# Tuning a nanobody against a DUF433 protein, swap by swap

The target is a bacterial DUF433 domain-containing protein, possibly just one domain of it.

Target sequence: MSRPPRILRKPGVCGGDACVRGTRIPVWTLVRMRQLGVPEAEILRSYPSLRAADLAHAWTYAEAHREQIEQAIRENEEDE

Starting nanobody: QVQLQESGGGLVQPGGSLRLSCAASGFTFKYRDMYWVRQAPEKGLEWVSTIKPLSGKTYYKDSVKGRFTVSRDNAKNTLYLQMNSLKPEDAAQYYCATESQDYDESDYRGQGTQVTVSS

The two are predicted to dock like this:
Amino acid sequence: MSRPPRILRKPGVCGGDACVRGTRIPVWTLVRMRQLGVPEAEILRSYPSLRAADLAHAWTYAEAHREQIEQAIRENEEDE
Amino acid sequence: QVQLQESGGGLVQPGGSLRLSCAASGFTFKYRDMYWVRQAPEKGLEWVSTIKPLSGKTYYKDSVKGRFTVSRDNAKNTLYLQMNSLKPEDAAQYYCATESQDYDESDYRGQGTQVTVSS
């Protein structure tokens, strides 16, 4: 009740990233987990709002938008 | 159900230090962004620091850079905020928080822990 729907802006976690529809789970996050070897079953257990079809959609999107996703990973996960 | 419980607040003199803790449950802590926010009596909610789950990369509000250090222990499901060189303007109720994964839901936060800096 007392918690506002929006908390102050967080550097490094920016709006505008492609997210699984109906969630605030960015495609780049799922791709990064996959790169680190996290199994799909563990991803699904960690994000109850996701279904297996959502992961398939995320992988297809990432293949079609490689540079966008790679840039999001760099901006959020790596120091430049 | 996400639960967050802050502790470690207290009264400290200017220049002093405190370490806040946040015990988390009800979600897979190691994969979630975690952040600290604070609220002083005459101010709105103010973001303080974020730590990313995978890389461990940290981000800070400019006014606390160099003085505060956020960290996490994924084995203990615990988030920390080490606060050094405390100033009167740092006095606030401090909350740990994480984003809801549902589009239309508000972020989760605990009840907070009070940090008071004596004048």
């Amino acid at each position: 009740m007392s918690r506002p729907p929006r908390i102050l802006r967080k550097p490094g976690v920016c709006g505008g990233d492609a997210c699984v529809r109906g969630t605030r789970i960015p495609v780049w996050t799922l791709v990064r987990m996959r790169q680190l070897g996290v199994p799909e079953a563990e991803i699904l257990r960690s994000y109850p709002s996701l279904r297996a079809a959502d992961l398939a959609h995320a992988w297809t999107y990432a293949e079609a938008h490689r540079e966008q996703i790679e840039q999001a990973i760099r901006e959020n996960e790596e120091d430049e | 159900q996400v639960q967050l419980q802050e502790s470690g607040g207290g009264l400290v003199q200017p220049g002093g230090s405190l370490r806040l803790s946040c015990a988390a449950s009800g979600f897979t802590f190691k994969y979630r962004d975690m952040y600290w926010v604070r609220q002083a009596p005459e101010k709105g909610l103010e973001w303080v620091s974020t730590i990313k789950p995978l890389s461990g990369k940290t981000y800070y509000k400019d006014s606390v850079k160099g003085r505060f250090t956020v960290s996490r222990d994924n084995a203990k499901n615990t988030l920390y905020l080490q606060m050094n060189s405390l100033k009167p303007e740092d006095a606030a109720q401090y909350y740990c928080a994480t984003e809801s994964q549902d589009y239309d839901e508000s972020d989760y936060r605990g009840q907070g822990t009070q940090v008071t800096v004596s004048s």

The site combines helices and loops. The target's helices offer hydrophobic M33 and L36, acidic E42 and the polar stretch E75 to E77. Its loops supply basic K10, the segment G22 to I25 with another positive charge at R24, and Y47 and S49.

All structures and binding effects here are computed and would need testing at the bench. Numbering is sequential along each chain and follows no antibody scheme. Every swap is made in the nanobody's binding loops, CDR1 to CDR3, on the best design so far, called the baseline. At the outset, the model cannot place the nanobody on the target with confidence.

## 1. Y31H/Y103W

When Y31H/Y103W is introduced into the baseline, predicted binding is weakened. A CDR1 tyrosine becomes a smaller, more polar ring, while one in CDR3 becomes bulkier. Neither design has a reliable pose to explain the loss, and the pair is dropped.

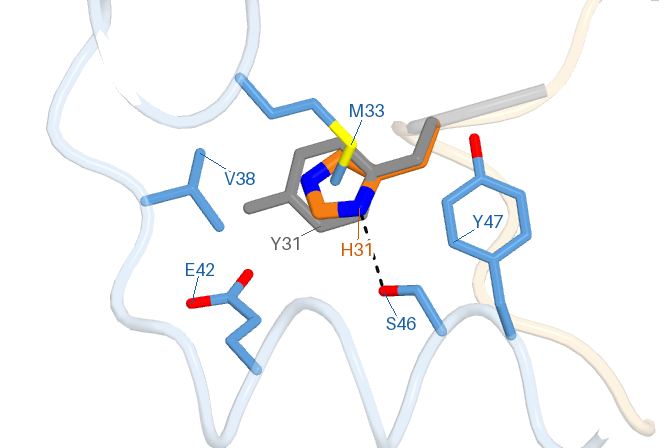
Y31H is shown with the old side chain in gray, the new one in orange and target residues M33, V38, E42, S46 and Y47 in blue. Dashes in these pictures mark polar contacts in a single prediction; the discussion ignores those that don't recur across predictions.

## 2. S100Y

The model says S100Y weakens the interface. A large aromatic ring may be hard to fit in place of this small CDR3 serine, though there are no dependable contacts to check. Serine stays.

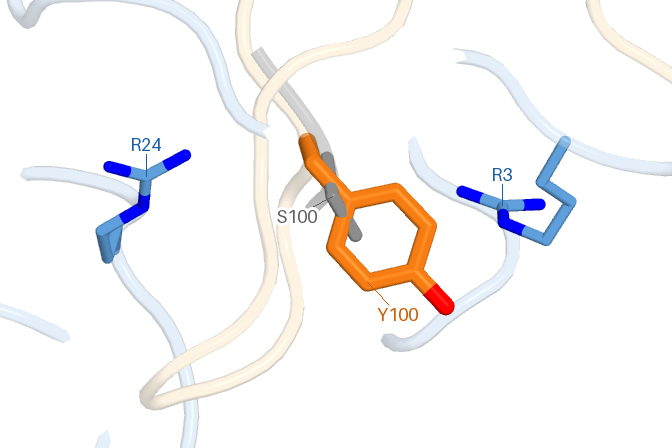
S100Y is shown with target residues R3 and R24.

## 3. S55N

Per the model, binding after S55N moves downward. This CDR2 position remains polar but trades a short hydroxyl for a longer amide. With the pose still uncertain, the cause is unclear, and the swap is set aside.

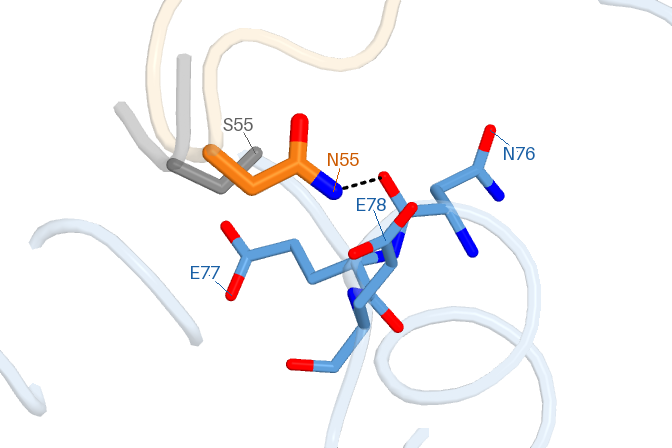
S55N appears with target residues N76, E77 and E78.

## 4. Y31M/S55K

With Y31M/S55K in the baseline, predicted binding is weaker. CDR1 loses an aromatic ring and CDR2 gains a long, positive side chain. No trustworthy pose emerges, either swap could be responsible, and neither is kept.

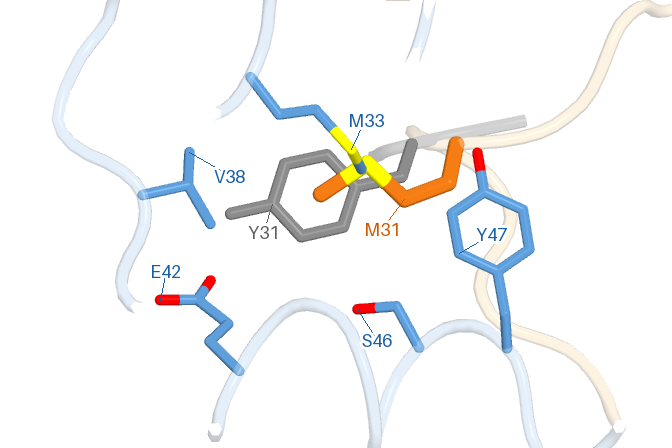
Y31M is drawn with target residues M33, V38, E42, S46 and Y47.

## 5. S55G

The model finds that S55G weakens the interface. Glycine removes the hydroxyl and loosens the CDR2 backbone. The pose is unresolved, but since asparagine also loses ground, this position may prefer something both small and polar. S55 remains.

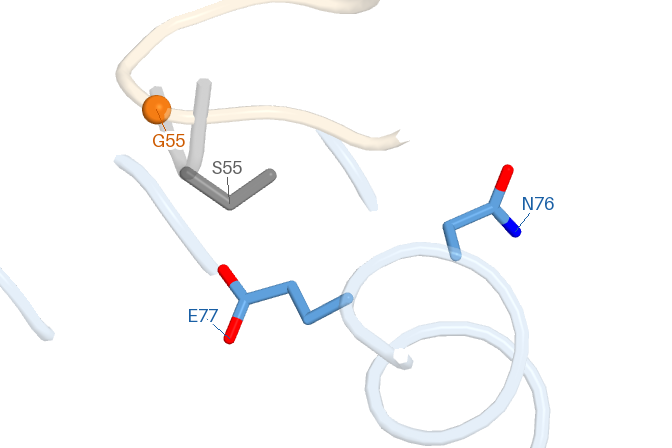
S55G is shown with target residues N76 and E77.

## 6. K52E/D102T

After K52E/D102T, modelled binding falls below the baseline. The pair reverses a charge in CDR2 and removes a negative charge from CDR3. There is no settled pose to interpret, and both swaps are discarded.

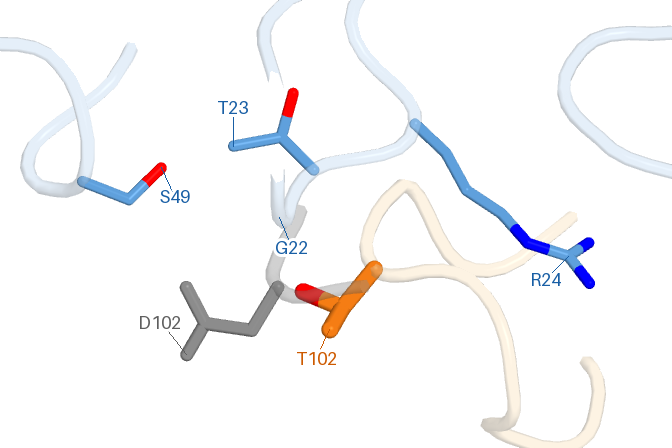
D102T appears with target residues G22, T23, R24 and S49.

## 7. Y108T

When Y108T is introduced, predicted binding is essentially unchanged. The ring at the end of CDR3 seems to matter little to a design whose placement is still uncertain. The starting sequence remains the baseline.

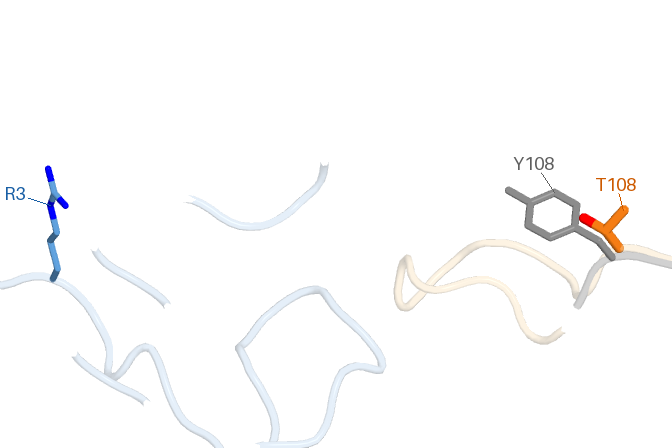
Y108T is drawn with target residue R3.

## 8. Q101M/D102N

The model says Q101M/D102N strengthens the interface, and a credible pose now appears. In CDR3, M101 hydrogen-bonds backbone to backbone with target R24 and rests against target I25 and Y47. Next door, N102 hydrogen-bonds to target S49.

Methionine's flexible, nonpolar chain plausibly suits those hydrophobic neighbors. Asparagine keeps roughly the shape of aspartate while shedding its charge and gaining a hydrogen-bond donor. The swaps arrive together, so they share the credit, and both enter the baseline.

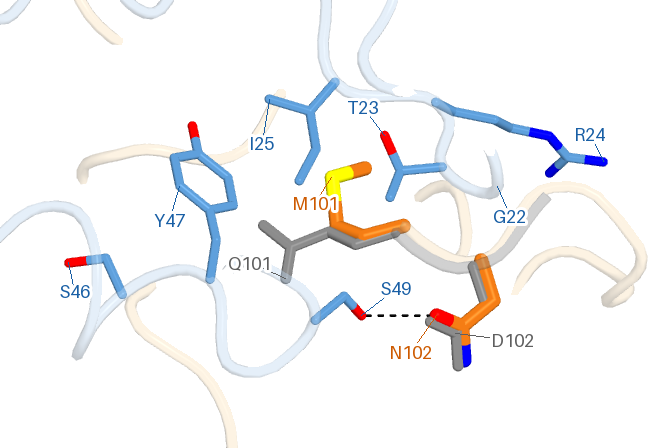
Q101M/D102N is shown with target residues including R24, I25, Y47 and S49.

## 9. S100D

Per the model, binding after S100D drops sharply. The CDR3 serine only grazes target R24, and with aspartate the pose becomes unreliable. An acid near an arginine sounds attractive, but a salt bridge needs suitable geometry. Together with round 2, this suggests little tolerance for larger side chains here, and S100 stays.

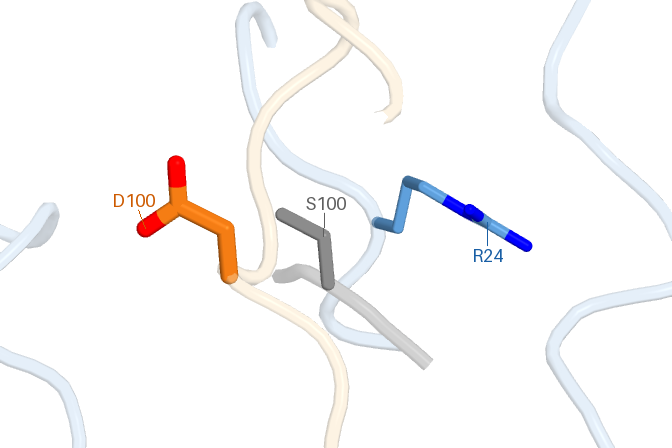
S100D appears with target residue R24.

## 10. Y103D

When Y103D enters CDR3, predicted binding improves. Like the tyrosine, aspartate lies against target G22 and T23 and uses its backbone to hydrogen-bond with G22 and R24, so those contacts do not require the ring.

Elsewhere, the backbone of nanobody N102 gains a hydrogen bond to target R24, while nanobody D107 loses its salt bridge to that arginine. The loop may be settling more favorably around R24. D103 joins the baseline.

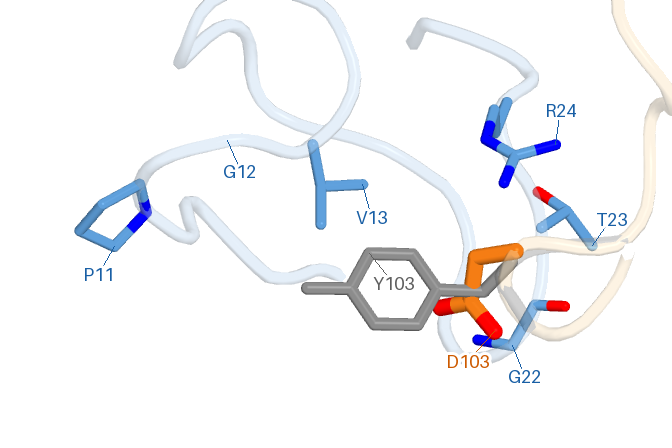
Y103D is drawn with target residues including V13, G22, T23 and R24.

## 11. T28I

The model says T28I greatly weakens the interface. In CDR1, T28 sits against target S46, whereas the isoleucine design cannot be placed reliably. A larger side chain with no hydroxyl may be a poor neighbor for that small polar residue. Threonine is retained.

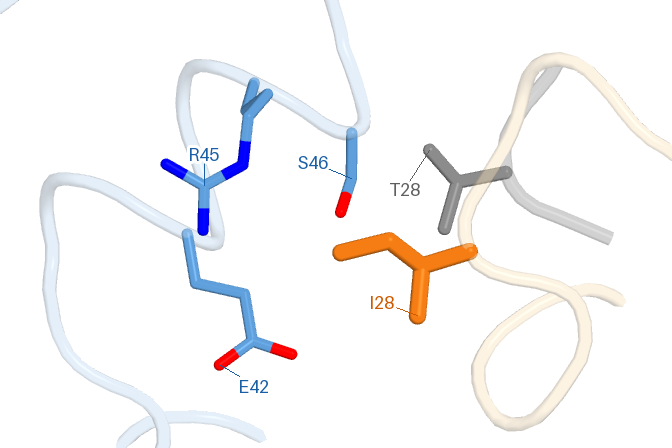
T28I is shown with target residues E42, R45 and S46.

## 12. Y31H/E105H

After Y31H/E105H, computed binding falls far below the baseline, and the pose becomes doubtful. In CDR1, Y31 nestles against target M33, V38, E42 and S46, hydrogen-bonds to E42 and reaches Y47 with a backbone hydrogen bond. In CDR3, the backbone of E105 bonds to target R24.

Histidine may fill the tyrosine's partly hydrophobic site poorly, but Y31H is paired here, as in round 1, so it cannot take the blame alone. Both swaps are dropped.

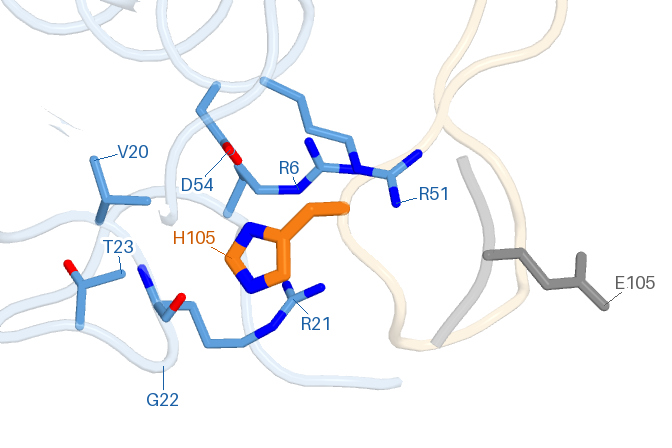
E105H is shown with the old binder laid onto the new pose, along with target residues including R6, R21, R51 and D54.

## 13. T28L/K30L

When T28L/K30L is introduced, predicted binding is much weaker, with no dependable pose. In the baseline's CDR1, T28 touches target S46 and K30 forms a salt bridge with target E42. Leucine offers neither hydroxyl nor charge, which probably suits this polar patch badly. The baseline stands.

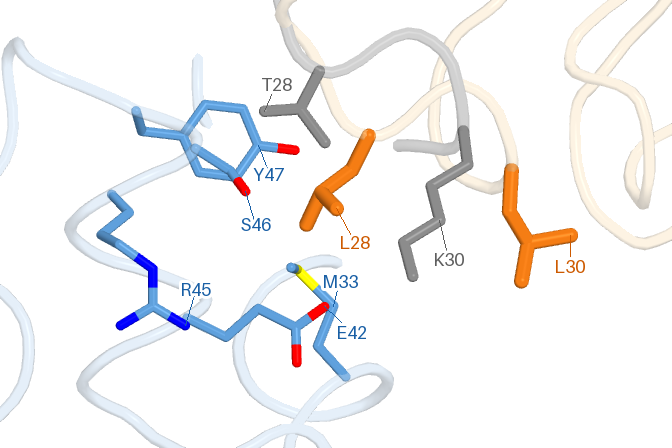
T28L/K30L appears with target residues including E42, R45 and S46.

## 14. T28S

The model finds that T28S weakens the interface. Serine still lies against target S46 and even adds a hydrogen bond to it, so the contacts do not explain the loss. Threonine's methyl group may help shape CDR1, while round 11 hints that its hydroxyl or modest size matters too. T28 stays.

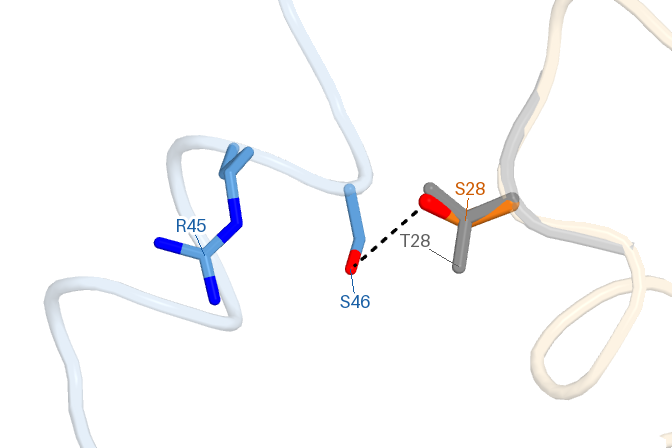
T28S is drawn with target residues R45 and S46.

## 15. Y59L

Per the model, binding after Y59L moves sharply upward. The CDR2 tyrosine only brushes target E75 and N76, and leucine makes no consistent contact with the target. Over in CDR3, however, D103 gains a salt bridge with target K10.

The benefit therefore looks indirect. Removing a bulky ring at the rim may let the nanobody seat itself better, though the contacts do not establish this. L59 is carried forward.

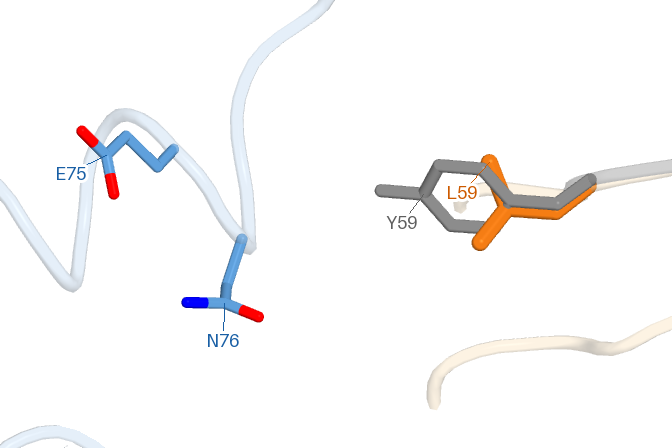
Y59L is shown with target residues E75 and N76.

## 16. S55H/S100E

With S55H/S100E introduced, predicted binding is greatly weakened and confidence in the pose is lost. In the baseline, S55 of CDR2 tucks against target E77, hydrogen-bonding through both backbone and side chain, while the backbone of S100 in CDR3 bonds to target R24. Larger residues could disturb either close approach, consistent with earlier rounds at both positions. Both serines stay.

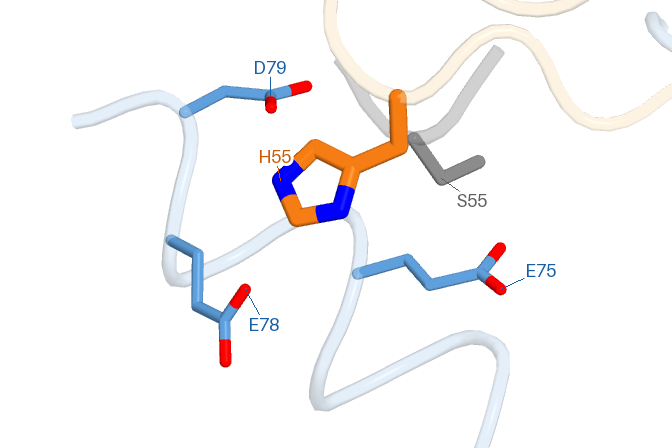
S55H is shown with the old binder laid onto the new pose, along with target residues E75, E78 and D79.

## 17. M101Q/D103I

The model says M101Q/D103I weakens the interface. Both CDR3 positions keep their backbone hydrogen bonds and their packing partners, but isoleucine cannot form the salt bridge with target K10. Glutamine also puts a polar amide against target I25 and Y47. Either change could account for the loss, and neither is kept.

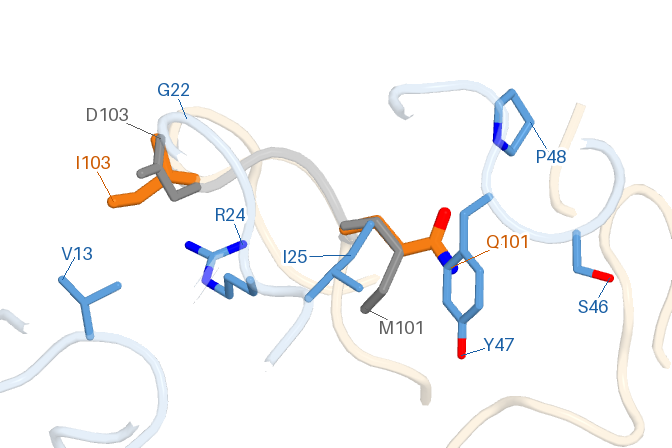
M101Q/D103I appears with target residues including G22, R24, I25 and Y47.

## What this target wants from a binder

The best design carries Y59L/Q101M/D102N/Y103D. It is predicted to bind far better than the start, with moderate confidence in the modelled interface.

Final nanobody: QVQLQESGGGLVQPGGSLRLSCAASGFTFKYRDMYWVRQAPEKGLEWVSTIKPLSGKTLYKDSVKGRFTVSRDNAKNTLYLQMNSLKPEDAAQYYCATESMNDDESDYRGQGTQVTVSS

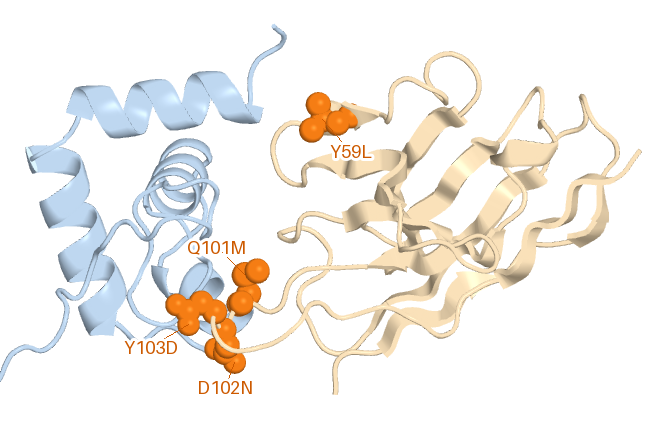
The final complex shows the target in pale blue and the nanobody in pale orange, with the side chains of Y59L/Q101M/D102N/Y103D as orange spheres.

The predictions favor a CDR3 whose backbone hydrogen-bonds to target G22 and R24. Its preferred side chains are a small serine at 100, a nonpolar methionine at 101 against target I25 and Y47, a neutral amide at 102 for target S49, and an acid at 103 for target K10. The evidence for 101 and 102 comes only from paired swaps.

In CDR1, the favored design keeps threonine at 28 beside target S46, a positive K30 opposite target E42, and aromatic Y31 on target M33 and V38. In CDR2, small, polar S55 meets target E77, K52 bonds to target N76, and leucine is preferred to tyrosine at peripheral position 59. Nanobody L54 leans on target R32, M33 and L36, and nanobody K57 bonds to the target backbone at E75 and E78, though neither position is varied here.

The predictions argue against enlarging the serines at 55 and 100, putting glycine at 55, or making 28 either more hydrophobic or smaller. Every pair that replaces K30, Y31 or K52 also loses ground, so those are best left alone until single swaps show otherwise.